The target was a DUF1836 domain-containing protein from Vagococcus, or possibly one domain of it: MDRQKTSWQTDLREIHLPRWSELPDIELYMDQLVTLVERYTAPFKVDQTGDSLLTSSMVNNYVKQKLIPAPQKKKYEKRHLARLIIITILKQAFDISIVQAGIKWQMETSDYRYAYDQFCTQMEDTIQLFLGAEDVVKFEIDVADLDFRPIQMATIALTSKLVTEKSLNILTHVENTQSKGEI

The starting design was a 63-residue minibinder: MSDEERDEAELRRLEAELERYLRLLREGGKDPATRRKLRREYRRAFREYHRVYRRKRLRRRRR

Modelled complex:
């Protein structure tokens, strides 16, 4: 029997962000694109009954702001999906202007396919650090590693925020009416 | 071999190395110390990739 009924911790600990090679390589209409992004980013949603993390209006705005390429004949493809996954996750902790600066930096320093996989890996690694089996969490920050500092810090901030919000959401909402650790 | 050809060859090697580390990280059955070593090696390879990628990009901006 699970001694712990904290399903969000299990969901996060078992998170898998699809890597570039795992993303569907087909043309997508707007509604399909939004549905897939929501599916892949669902673990980052604090309140599963709350507002969607991505809407068609947001996608249109990101095209207008040049955060993603414009669609061709109202169709989106793999590169839009990957970029929207990153934007949707980062936006949970950062203003869109910071996300925009990060994308610009990435475009100057790496191929977008490998940068996407690196983000997914760093996000998963950081979540595993916070929610792994270890009793004590220690952060090892290589201060000389200036190339990875922005994404390293961003994924720590995202994970810290998410864990804080999910922990407090359980404490302030009576959706989990049984506190098995209180008695 | 020209500087451009050297950089392109080095990028291909680094891409293959990054792909190998990503495959190894996706596979189960490794102890935490081994996975931590793989993550360090992946980050080192990606830093080298960034360095070469930027060098190639900057050369293209010069005449």

The site was largely helical and bordered by loops. The binder's second helix made most of the contacts, reaching from target D125 past Q118 and F148 to the stretch from E108 to D111, while its first helix rested on target Y114. All structures here were computed, and every gain, loss or tie in binding was likewise an estimate rather than a measurement. Each variant was made from, and compared with, the best design so far, called the template.

## Variant 1

The variant carrying L25->F and Y53->R was predicted to bind less tightly than the template. Binder L25 had no lasting contact, but Y53 had lain against target E108 through D111. Losing that ring was the likelier cause, although the variant could not be placed reliably on the target.

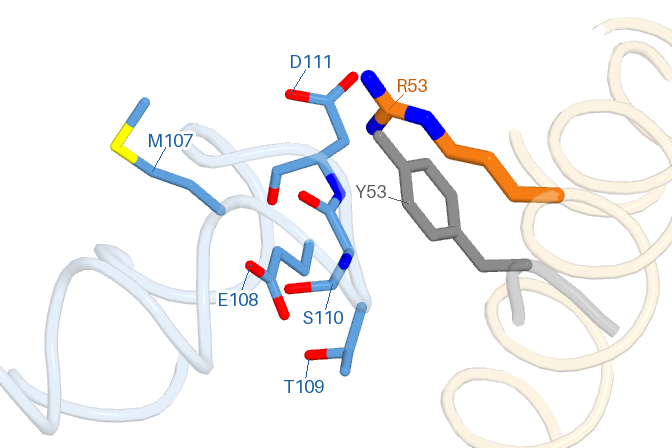
Binder Y53->R beside target M107 to D111, with the old side chain gray, the new one orange and target residues blue. Each close-up shows one of several predicted models, with close polar atoms joined by dashes; the description keeps to bonds found in a majority of the models.

## Variant 2

Under E19->D and Y53->F, predicted binding was far better, and this variant became the template. Binder F53, lacking the hydroxyl, kept target T109, S110 and D111 but left E108, while the shorter D19 withdrew from target Y114. Elsewhere, binder E15 and R26 gained salt bridges to target R113 and E124, respectively. These may have outweighed the lost contacts, but neither mutation could be credited alone.

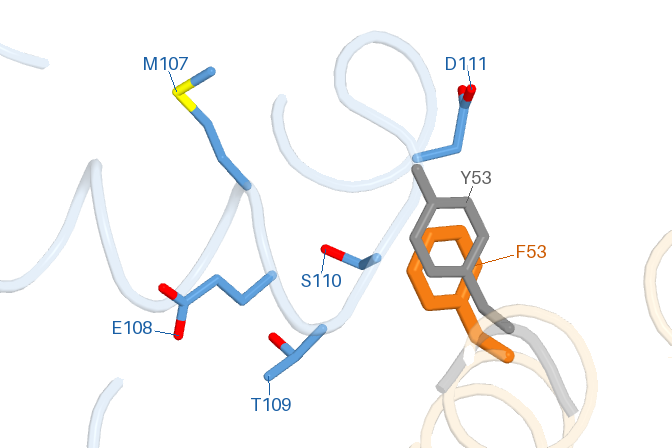
Binder Y53->F beside target M107 to D111.

## Variant 3

Incorporating R43->F boosted predicted affinity, and the mutation was kept. Binder R43 had paired with target E140 and touched F148. In a shifted pose, F43 lay against target T121, Q122 and D125, and binder D19 formed a salt bridge with target R113, despite nearing the like-charged D117. The ring probably allowed a better seating on the target helix.

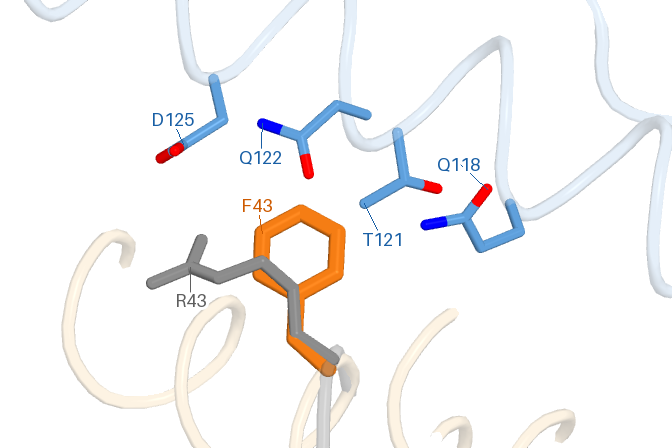
Binder R43->F near target T121, Q122 and D125, with the old binder overlaid on the new pose.

## Variant 4

E15->R, F43->R and Y49->R on the binder sent predicted binding sharply down, leaving no dependable pose. Binder E15 and Y49 had both touched target Y114, and Y49 had hydrogen-bonded to the target D111 backbone. Earlier designs had accommodated R43, so the two other arginines probably contributed.

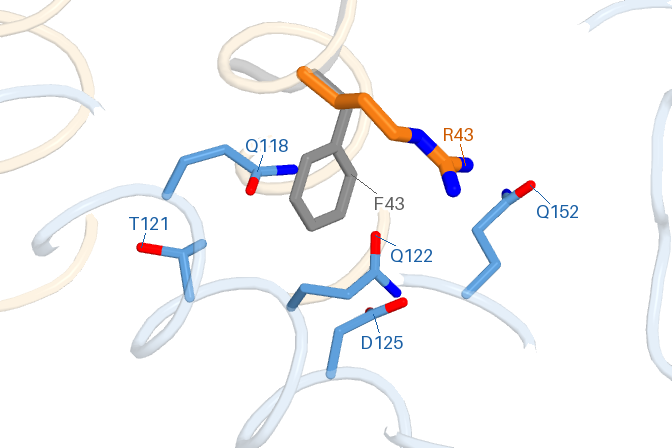
Binder F43->R near target T121, Q122 and D125, with the variant overlaid on the template's pose.

## Variant 5

When D19->S, L22->T and R47->V were made, the binder was predicted to bind far worse. Binder D19 and R47 had formed salt bridges with target R113 and D145, and L22 had touched target D117. No clear pose emerged, but removing a charge pair from each helix was a plausible cause.

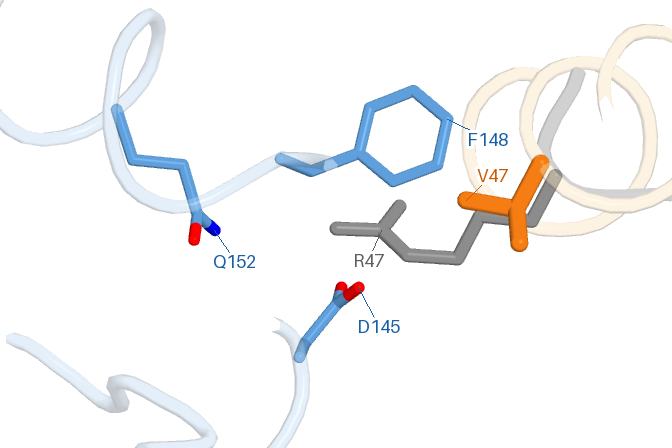
Binder R47->V near target D145, F148 and Q152, with the variant overlaid on the template's pose.

## Variant 6

The variant combining L22->M, R35->Y and R57->K was expected to bind more tightly than the template, and replaced it. The longer, flexible M22 kept target D117 and also reached target R19. Where binder R35 had lacked a steady partner, Y35 hydrogen-bonded to target D125 and leaned on K138. Binder K57 retained target E108 and added a hydrogen bond to the M107 backbone. Any of the three could have helped.

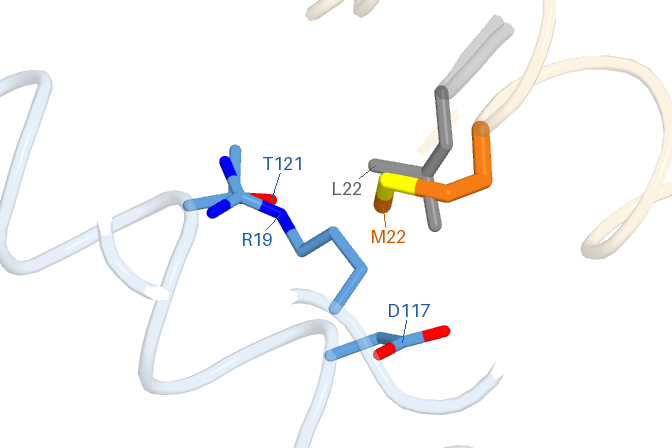
Binder L22->M beside target R19, D117 and T121.

## Variant 7

Under R26->V, R36->Q and F46->W, predicted binding was essentially unaffected, and the template stayed. Binder V26 gave up salt bridges to target E22 and E124 but still touched H16 and R19. Binder Q36 hydrogen-bonded to the target backbone at K138 instead of V137, and binder W46 lost target Y114. New packing by binder R39, Y42 and F43 may have offset the losses.

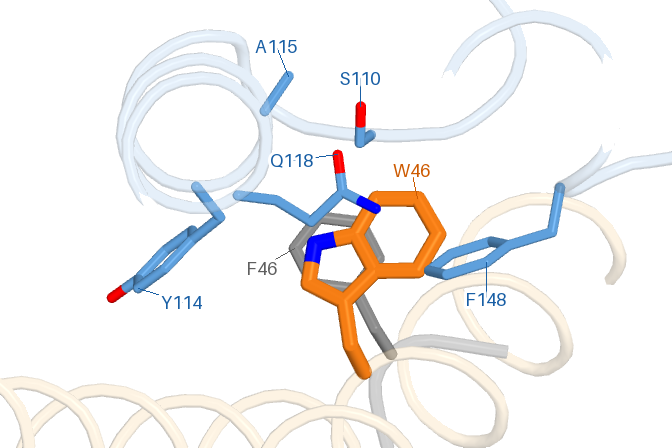
Binder F46->W among target S110, Y114, Q118 and F148.

## Variant 8

Incorporating D19->A, M22->Y and R39->G greatly reduced predicted affinity and left the pose uncertain. Alanine and glycine could not replace the salt bridges from binder D19 to target R113 and from binder R39 to target D125. Glycine might also have weakened the helix, and tyrosine might have fitted poorly between target R19 and D117.

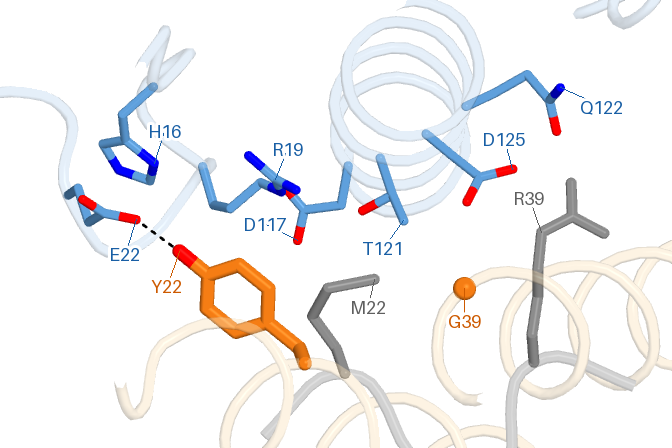
Binder M22->Y and R39->G near target R19, D117, Q122 and D125.

## Variant 9

With E15->L, R26->W and F53->S on the binder, computed binding fell steeply. The pose changed, and W26 lay on target T121, away from the arginine's polar partners, target H16, E22 and E124. Neither L15 nor S53 held a lasting contact, suggesting that the binder had lost its footing at target Y114 and at E108 to S110.

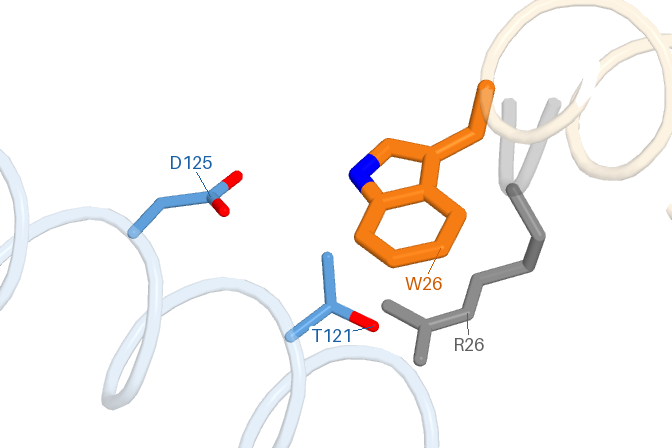
Binder R26->W near target T121 and D125, with the old binder overlaid on the new pose.

## Variant 10

Once E15->W and L18->I were made, modelled binding was far worse. Both original residues had rested on target Y114. Bulky tryptophan and β-branched isoleucine may have spoiled that fit, though there was no reliable pose to confirm it.

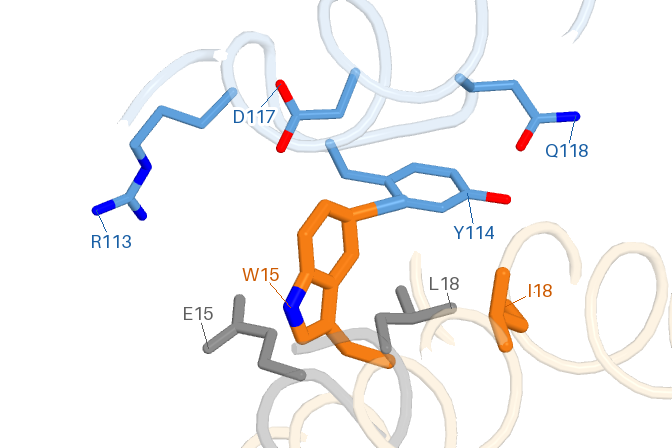
Binder E15->W and L18->I near target R113, Y114 and D117.

## Variant 11

The variant with F46->L, F53->Y and K57->Y was predicted to bind far less tightly, and it found no convincing pose. Leucine removed a ring that had touched target S110, Y114, Q118 and F148. The two tyrosines may also have crowded the target helix end around E108, where binder K57 had hydrogen-bonded to the backbone.

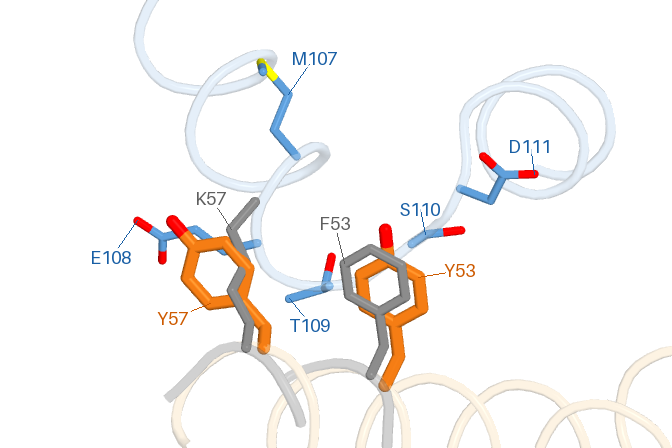
Binder F53->Y and K57->Y beside target M107 to D111.

## Variant 12

Under R26->K, R39->V and F43->W, predicted binding was much worse. Binder K26 exchanged the arginine's network for a hydrogen bond to target S21. V39 still touched target D125 but lost the salt bridge and a hydrogen bond to Q122, and binder Y35 also left D125. Binder F43 had by now settled on target Q118 and F148, and W43 added target I151. The extra packing apparently could not repay the polar losses.

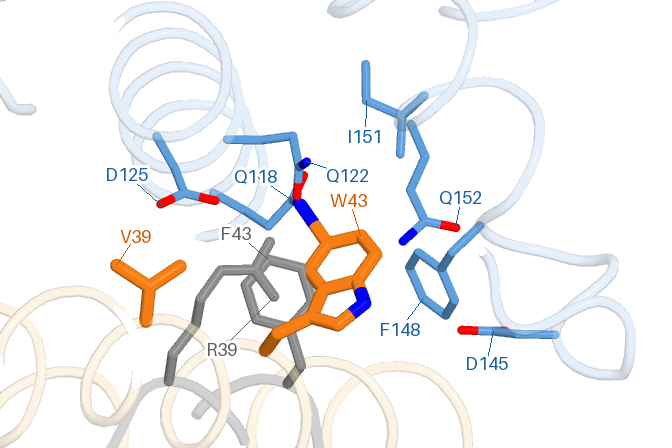
Binder F43->W and R39->V near target Q118, D125, F148 and I151.

## Variant 13

Incorporating E15->I, F46->I and H50->I cut predicted affinity severely. Binder I15 still touched target Y114, and I50 kept target T109 while adding F148, but I46 retained only target Q118. The lost ring was the most visible explanation, although three isoleucines may also have strained the helices.

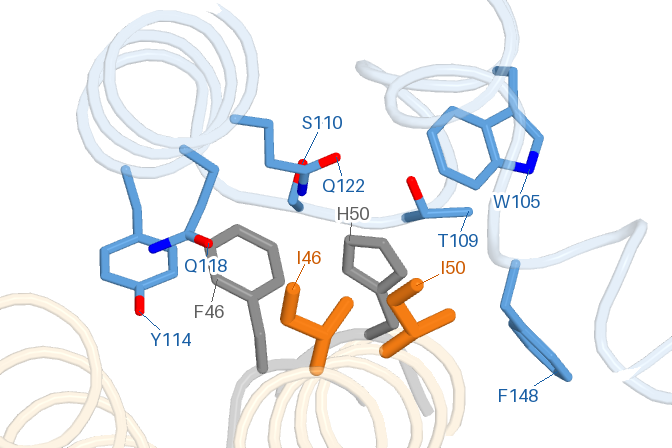
Binder F46->I and H50->I near target T109, Y114, Q118 and F148.

## Variant 14

L18->H and R26->V on the binder brought predicted binding far below the template's. H18 kept target Y114 and gained a hydrogen bond to D117, whereas V26 kept only its packing against target R19. Because R26->V had been tolerated in variant 7, either H18 was costly or the accompanying mutations there had compensated. The contacts did not settle which.

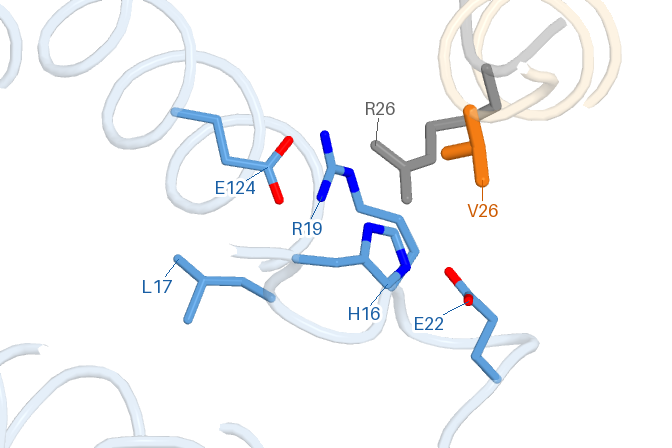
Binder R26->V near target H16, R19, E22 and E124.

## Variant 15

When D3->E, F46->Y and H50->R were made, the binder was predicted to bind better, and it became the template. Y46 preserved the phenylalanine's packing and added a hydrogen bond to target S110. The longer R50 kept target T109, reached F148 and hydrogen-bonded to the D147 backbone. Binder position 3 had no steady partner before or after, so the gain probably came from one or both of the others.

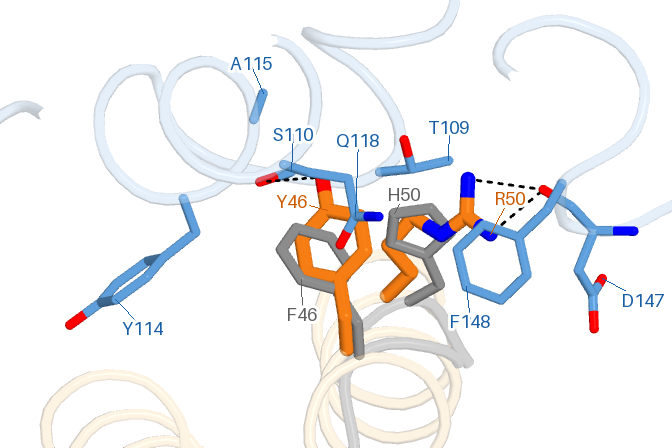
Binder F46->Y and H50->R near target T109, S110, D147 and F148.

## Variant 16

The variant bearing R26->H and Y35->R was expected to bind far less tightly than the template. The shorter H26 only grazed target H16 and E22, without the former salt bridges. Binder R35 lost the tyrosine's hold on target D125 and K138, and neighbouring R36 lost its hydrogen bond to target V137. This end of the interface seemed to have loosened as a whole.

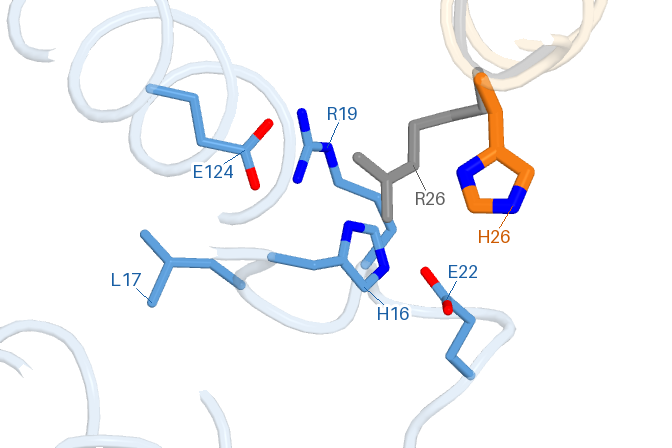
Binder R26->H near target H16, R19, E22 and E124.

## Variant 17

Under E15->L, F43->I and Y49->F, computed binding was far worse, with no trustworthy pose. Binder F49 lacked the hydroxyl for bonding to the target D111 backbone, I43 removed a ring from target Q118 and F148, and L15 removed a charge beside target Y114. Their effects could not be separated.

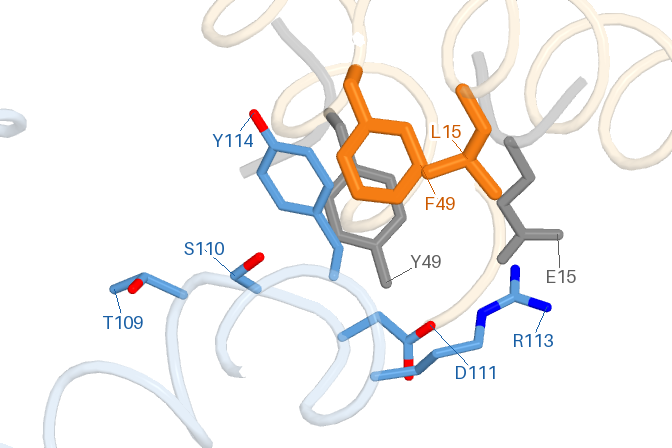
Binder Y49->F and E15->L near target S110, D111 and Y114.

## Variant 18

Incorporating R39->S, Y49->V and R50->L strongly reduced predicted affinity, and the binder's placement became unclear. The original side chains had hydrogen-bonded to target Q122 and the backbones of D111 and D147, respectively. Serine was probably too short to substitute, and valine and leucine offered no polar group.

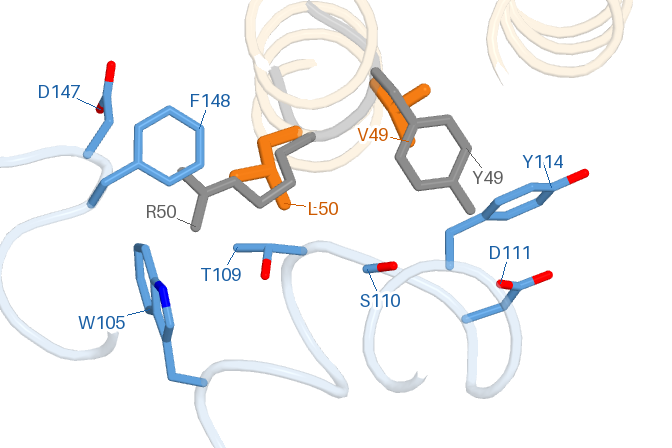
Binder R50->L and Y49->V near target T109, D111 and D147, with the variant overlaid on the template's pose.

## The final design

Variant 15 was the best overall, with far better predicted binding than the start: MSEEERDEAELRRLEAELDRYMRLLREGGKDPATYRKLRREYFRAYREYRRVFRRKKLRRRRR

It carried D3->E, E19->D, L22->M, R35->Y, R43->F, F46->Y, H50->R, Y53->F and R57->K.

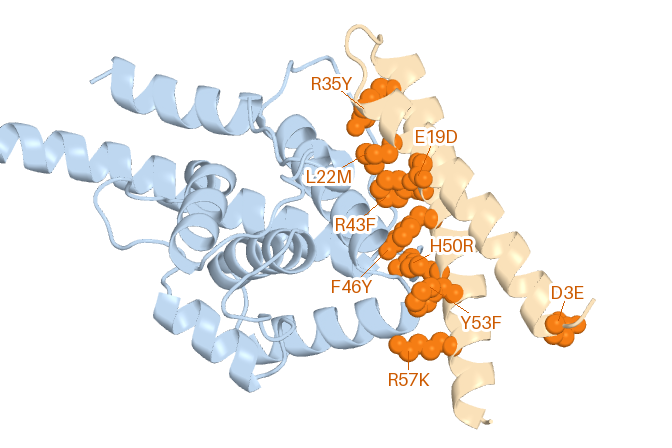
The final complex, with the target pale blue, the binder pale orange and side chains that differ from the start as orange spheres.

The predictions favored an aromatic face on the binder's second helix. F43 and Y46 covered target Q118 and F148, while Y49 and F53 lay along target S110 and D111. Tyrosine suited binder positions 46 and 49, where it found a hydrogen-bond partner, whereas the best designs had phenylalanine at 53. Only R43->F was tested alone, so the other preferences were inferred from combinations.

Around that face, the predictions favored long polar side chains matched to a largely acidic surface: binder R39 and Y35 at target D125, R47 and R50 at the target loop bearing D145 and D147, and K57 beside target E108. On the first helix, they favored E15 and L18 against target Y114, an acidic residue at 19 facing target R113, and flexible M22 against target R19 and D117. Binder R26 bridged target E22 and E124, although one variant lost it without evident cost.

The changes to avoid, judging from the combinations predicted to bind worse, were replacing the central rings with aliphatic or charged side chains, shortening binder R39, and disturbing binder E15 or L18. Added hydrophobic bulk generally did not make up for lost hydrogen bonds and salt bridges.